# Nanobody mutants against ribosomal protein uL29

The target is large ribosomal subunit protein uL29 from Candidatus Gottesmanbacteria bacterium.

Target sequence: MKRKDFQNLRQKEEGELNTLLSSLDKEVVKLNLNIKMRKEKNTSAIESKKKDIARILTILKERQLKNGKIS

Starting nanobody, numbered sequentially: DVQLVESGGGLVQPGGSLRLSCAYSGSVSRLRLADWYRQAPGKERELVAGIMSVNYGSADSTNYADSVKGRFTISRDSAKNTVYLQMNSLKPEDTAVYYCNALLAASGVNRFYWGQGTQVTVSS

Predicted structure:
């Protein structure tokens, strides 16, 4: 995912971010399985998807803090 | 039916140690991130430490408030569905109610949950 796509990512609603998280999770599971079975050797694709997951989680945390005080 | 429960608080002398636990239960498939917050009487709740899990098998990413760096360590044990806060070299200023906040995946949905808090008292 390119840098400008991350700016668009911050514009997505929470439901869209959760859908994207689920899609990225499935992609990482598939890539890990294919590497274990020696059908995929490109580990940089997994790292790219991990970065995307981390960015989405950061956005969700920021929104939770902004939208609600504790309690 | 997800629940998040803190434990391990108590009374301790300055310089002592405590380990707080944040146990999550229910049909939870995954911990996405967890934070420890604390709130002292008359003060606003503040972030103490956070842990983020980007996928299975990867090293977690951690962060800490400046006031606790080097003294507190956040960790987790996914086999026990628990997030820990190891608190060493405790000071009277660490006295507060400590809260666990976690983003948990359950039934394909990611949601934030809060515990009820656990009291930590460091008496000088």
């Amino acid at each position: 995912m390119k840098r400008k796509d991350f700016q668009n990512l911050r514009q997505k609603e929470e439901g869209e971010l959760n859908t994207l998280l689920s899609s990225l999770d499935k992609e990482v599971v598939k890539l890990n399985l294919n590497i274990k079975m020696r059908k995929e050797k490109n580990t940089s694709a997994i790292e790219s998807k991990k970065k995307d997951i981390a960015r989405i989680l950061t956005i969700l945390k920021e929104r939770q803090l902004k939208n609600g005080k504790i309690s | 039916d997800v629940q998040l429960v803190e434990s391990g608080g108590g009374l301790v002398q300055p310089g002592g140690s405590l380990r707080l636990s944040c146990a999550y239960s229910g049909s939870v498939s995954r911990l996405r991130l967890a934070d420890w917050y604390r709130q002292a009487p008359g003060k606003e709740r503040e972030l103490v430490a956070g842990i983020m899990s980007v996928n299975y098998g990867s090293a977690d990413s951690t962060n800490y408030a400046d006031s606790v760096k080097g003294r507190f360590t956040i960790s987790r044990d996914s086999a026990k569905n628990t997030v820990y806060l190891q608190m060493n070299s405790l000071k009277p200023e660490d006295t507060a109610v400590y809260y666990c906040n976690a983003l948990l995946a359950a039934s394909g949905v990611n949601r934030f949950y809060w515990g009820q808090g656990t009291q930590v008292t460091v008496s000088s």

The structures and binding effects described here, however plausible, are computed and not measured.

## 1. R30L + F112Q

R30L + F112Q gives a binder predicted to be looser than the running best, here the starting design. Before editing, R30 in CDR1 forms a salt bridge with target D25, and F112 in CDR3 rests against target L60, K61 and Q64. The mutant cannot be placed reliably. Losing the charge, the aromatic ring or both could be responsible.

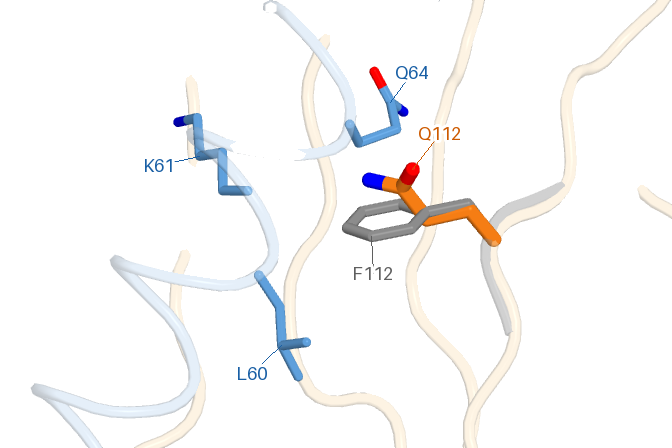
F112Q, laid onto the earlier pose near target L60, K61 and Q64, with the old side chain gray, the new one orange and target residues blue. The close-ups each come from a single predicted structure, whose polar contacts are dashed; the text follows the consensus of the predictions, so the two can differ.

## 2. D35T + N101L

Summary for D35T + N101L: a predicted setback. D35 in CDR1 pairs with target K61, while N101 in CDR3 grazes target Q64. The mutant's position is uncertain, but threonine cannot form a salt bridge and leucine has no side-chain hydrogen-bonding group, so either edit may suit this polar patch poorly.

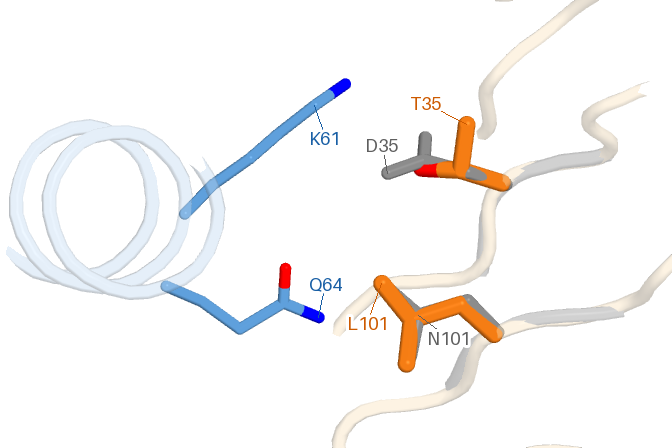
D35T + N101L, laid onto the earlier pose near target K61 and Q64.

## 3. M52R

M52R raises the predicted affinity and is carried forward. In CDR2, methionine lies against target A54 and L57, whereas arginine only brushes target K61. Elsewhere, binder Y37 and N101 gain hydrogen bonds to K61, the binder's N110 backbone gains one to target N18, and framework R45 leaves target I70. The benefit probably comes from this resettling, since arginine itself contributes little contact.

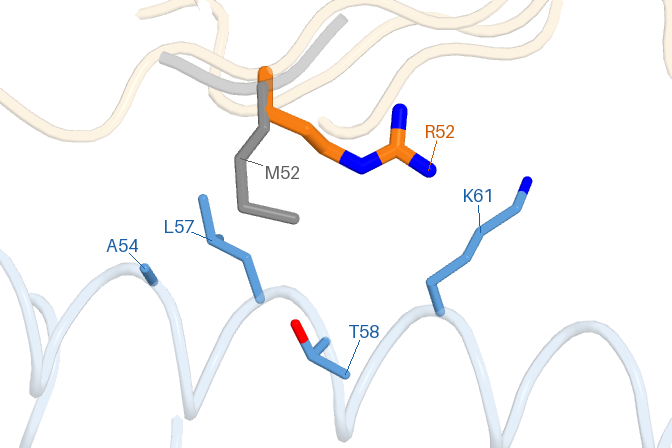
M52R with target A54, L57, T58 and K61.

## 4. L33Y + S58T

With L33Y + S58T, the modelled binder appears to bind much less tightly. In the running best, L33 in CDR1 contacts target K61, and S58 in CDR2 lightly touches target K50. No dependable binding arrangement emerges for the mutant. Both replacements add bulk, so crowding at either site is possible.

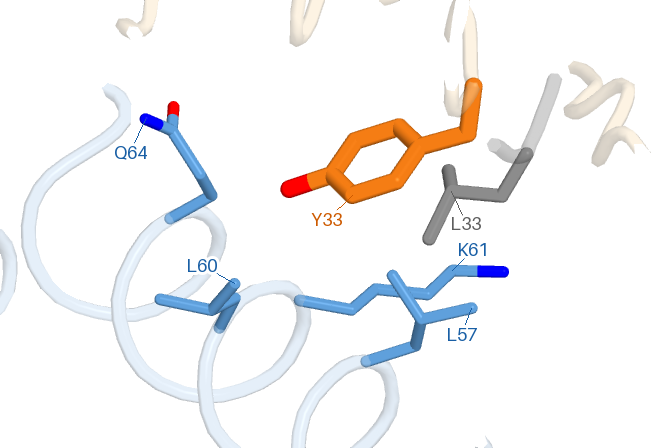
L33Y with target L57, L60, K61 and Q64.

## 5. A105R + N110S

A105R + N110S yields a binder predicted to be tighter, and it becomes the running best. In CDR3, A105 has no lasting target contact, but arginine forms a salt bridge with target D25. S110 keeps the backbone hydrogen bond to target N18 while giving up asparagine's other contacts there. Binder Y56 also settles against target K50. The added charge pairing is an appealing explanation, although this mutant does not separate the edits.

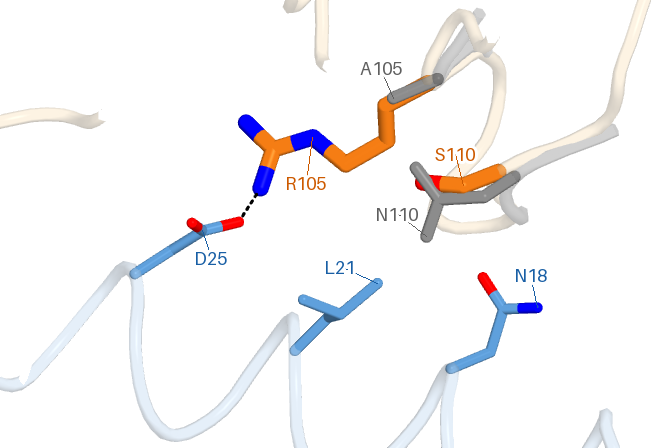
A105R + N110S with target N18, L21 and D25.

## 6. N55S + F112Y

Summary for N55S + F112Y: a large predicted setback. N55 in CDR2 has no steady contact at this stage, whereas binder F112 still covers target L60, K61 and Q64. The mutant has no well-defined placement. Tyrosine's hydroxyl may be hard to accommodate there, but an effect of S55 on its loop cannot be excluded.

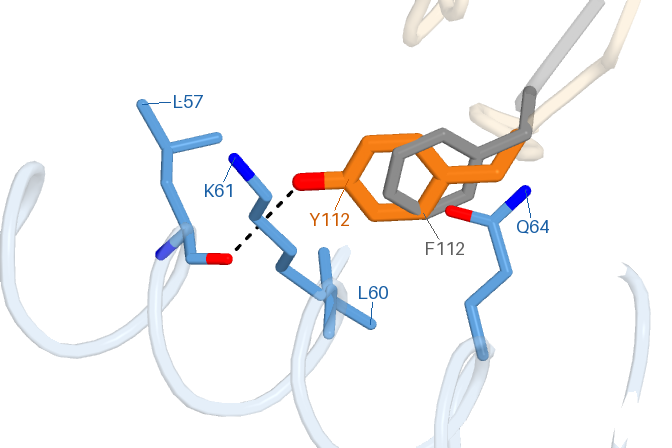
F112Y with target L57, L60, K61 and Q64.

## 7. S107P + S110N

S107P + S110N lowers the predicted affinity. CDR3 position 107 makes no persistent contact as serine or proline. Binder N110 retains the backbone bond to target N18 and restores its side-chain hydrogen bonding. The contacts therefore do not explain the decline; proline may restrict the loop unfavorably, or serine may simply suit position 110 better.

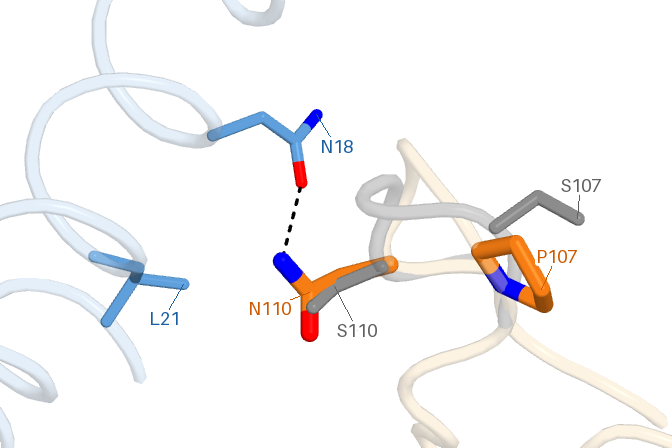
S107P + S110N with target N18 and L21.

## 8. S110Y + F112T

With S110Y + F112T, the binder is expected to bind far less tightly. Both CDR3 residues contact the target before editing, S110 through its backbone at N18 and F112 at L60, K61 and Q64. The mutant cannot be positioned with confidence. Tyrosine may be too large for the first site, or threonine too small for the second.

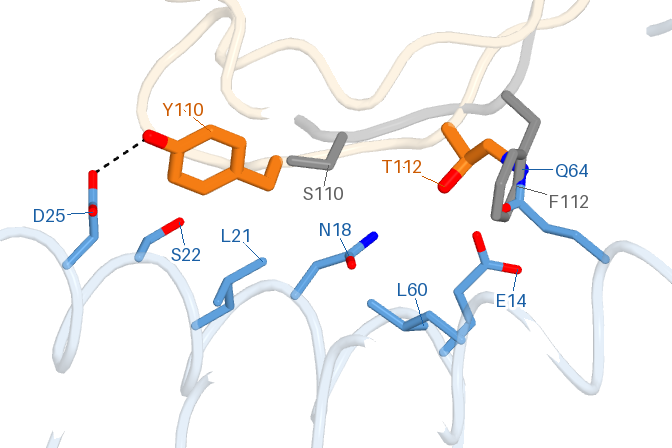
S110Y + F112T with target E14, N18, L21, S22, D25, L60 and Q64.

## 9. S110E

S110E produces a binder predicted to be looser than the running best. Glutamate leans against target N18 but lacks the backbone hydrogen bond seen with serine. Binder N55 replaces Y56 against target K50, and binder R105 gains a hydrogen bond to target S22. These gains apparently do not offset the lost bond or the added negative charge.

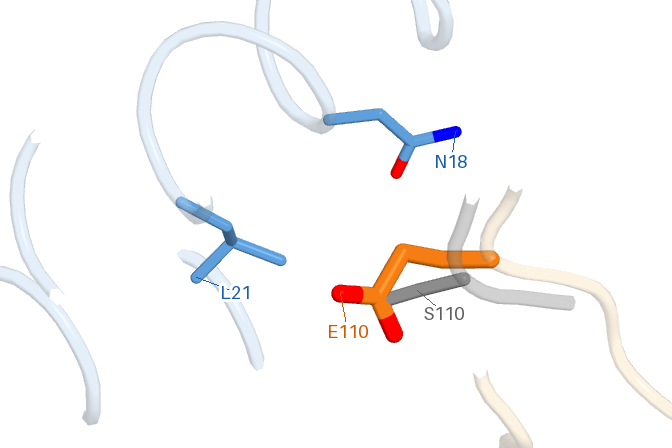
S110E with target N18 and L21.

## 10. N55G + G57N

Summary for N55G + G57N: a predicted improvement, and both edits are kept. Neither CDR2 position has a steady contact beforehand, and each just reaches target K50 afterward, while binder Y56 loses its packing against that lysine. Such light contacts explain little. Moving the flexible glycine may let the loop adopt a more favorable shape.

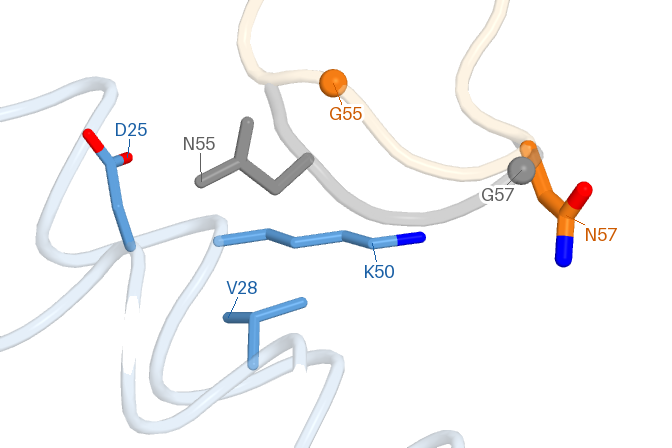
N55G + G57N with target D25, V28 and K50.

## 11. L33I + Y56P

L33I + Y56P increases the predicted affinity, giving a new running best. In CDR1, L33 contacts target K61, whereas isoleucine sits against the hydrophobic target L57. In CDR2, Y56 has come to lie on target V28 and V29, with a backbone hydrogen bond to target K50; proline keeps none of this. Better nonpolar packing at 33 or a stiffer CDR2 may outweigh those losses.

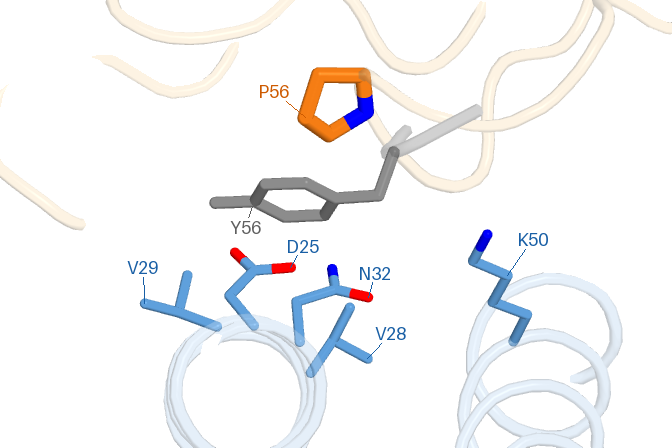
Y56P with target D25, V28, V29, N32 and K50.

## 12. R52D + S110G

With R52D + S110G, the modelled binder appears to bind far more weakly. Binder R52 only skims target K61, and binder S110 supplies the backbone bond to target N18. Where the mutant sits is unclear. Aspartate might seem suited to a nearby lysine, but the charge reversal could disturb the surrounding polar network, and glycine could loosen CDR3.

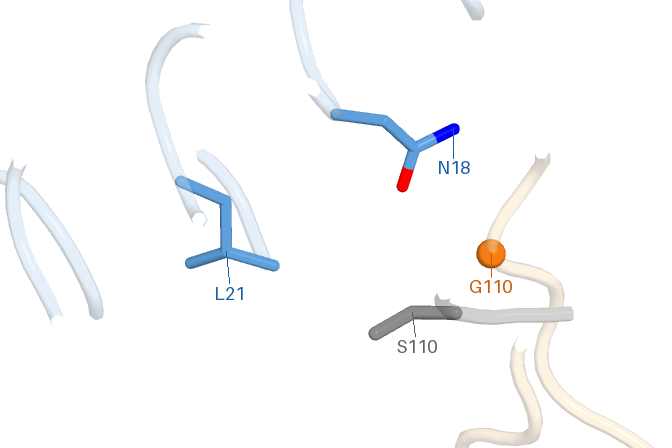
S110G with target N18 and L21.

## 13. S110T + F112E

S110T + F112E gives a binder predicted to be much looser than the running best. The edits replace the CDR3 serine bonded to target N18 and the ring lying on target L60, K61 and Q64, and no reliable placement results. Glutamate is probably a poor partner for L60 despite the neighboring lysine, although threonine's branching may also contribute.

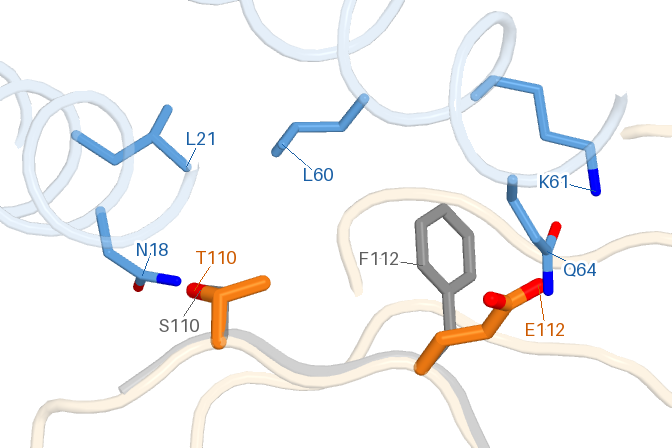
S110T + F112E, laid onto the earlier pose near target N18, L21, L60, K61 and Q64.

## 14. S110N + F112W

Summary for S110N + F112W: a predicted setback. Binder N110 adds side-chain contacts with target N18. Tryptophan keeps target K61 and Q64 but loses L60, which binder L103 now touches. Hydrogen bonds from binder Y37 and N101 to K61 disappear, as does that from the binder's G108 backbone to target S22. The larger ring may displace its neighbors, though the edits are not separated.

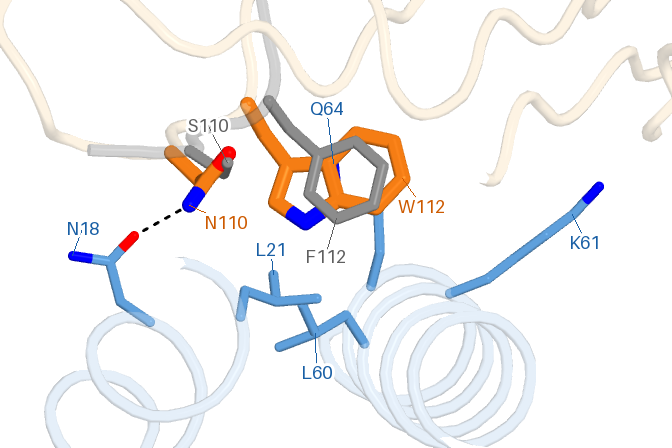
S110N + F112W with target N18, L21, L60, K61 and Q64.

## 15. F112S

F112S makes the predicted affinity fall sharply. Serine touches and hydrogen-bonds to target Q64 but no longer reaches target L60 or K61. Binder I33 gains contact with K61, while binder N101 loses its bond to that residue and binder S58 its packing against target K50. This single edit isolates the importance of F112, suggesting that a hydrogen bond cannot replace its broad nonpolar surface.

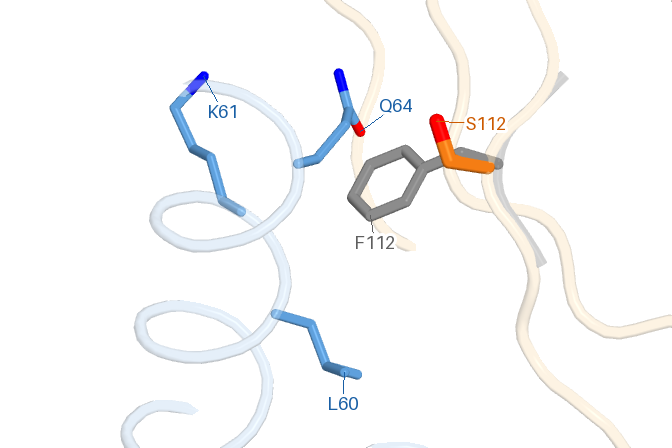
F112S with target L60, K61 and Q64.

## 16. R32L + S110P

With R32L + S110P, the binder is expected to bind less tightly. In CDR1, leucine preserves R32's contacts with target L21 and L57 but not its salt bridge with target D25. Proline, which lacks a backbone NH, touches target N18 without serine's hydrogen bond, and the binder's G108 backbone bond to target S22 is also lost. Any of these polar losses could account for the decline.

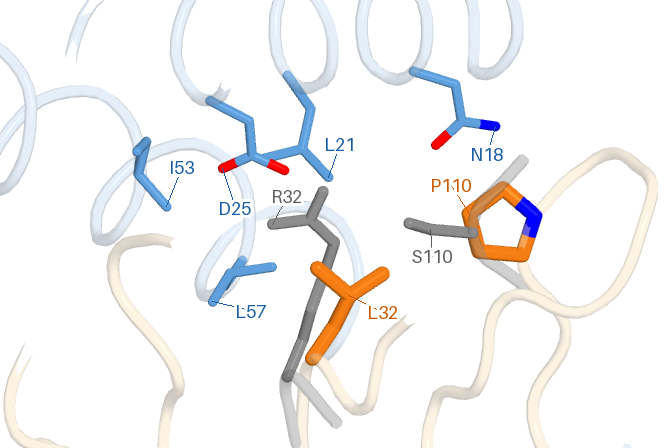
R32L + S110P with target N18, L21, D25, I53 and L57.

## Best design and target preferences

The best design is mutant 11, carrying L33I + M52R + N55G + Y56P + G57N + A105R + N110S. Its interface is modelled with confidence, and it is predicted to bind far more tightly than the starting nanobody.

Final sequence: DVQLVESGGGLVQPGGSLRLSCAYSGSVSRLRIADWYRQAPGKERELVAGIRSVGPNSADSTNYADSVKGRFTISRDSAKNTVYLQMNSLKPEDTAVYYCNALLRASGVSRFYWGQGTQVTVSS

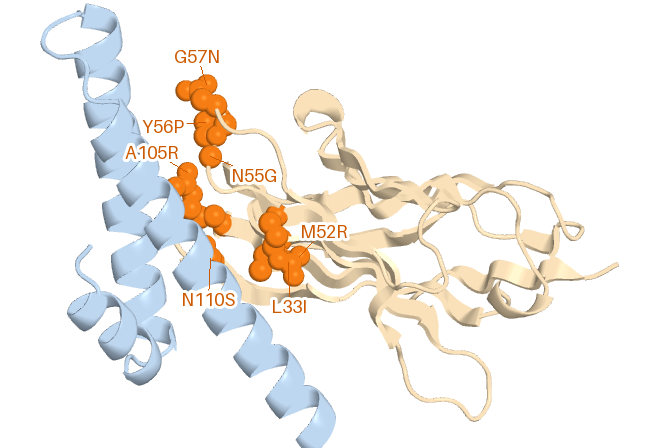
The final complex, with the target pale blue, the binder pale orange and side chains differing from the start as orange spheres.

The predictions favor a binder that matches the charged and nonpolar patches on the target's helices. Target D25 is met by positive side chains, binder R30, R32 and R105. Target K61 takes a salt bridge from binder D35 and hydrogen bonds from binder Y37 and N101, the last also bonding to target Q64.

Phenylalanine at binder position 112, covering target L60, K61 and Q64, has the clearest support: every mutant replacing it fares worse, although only serine is tested alone. Aliphatic residues supply further packing, with binder I33 on target L57 and binder V54 on target K50, I53 and A54.

Serine is favored at binder position 110, whose backbone bonds to target N18 alongside the bond from binder G108 to target S22. CDR2 does best with R52 and the G55, P56, N57 stretch, possibly for reasons of shape, while its S58 bonds to target K50.

The predictions discourage replacing F112 or placing glutamate at 110. Less directly, since the evidence comes from paired edits, they discourage removing the charges facing target D25 and K61, reversing the charge at binder position 52, or putting a bulky ring at binder position 33 or 110.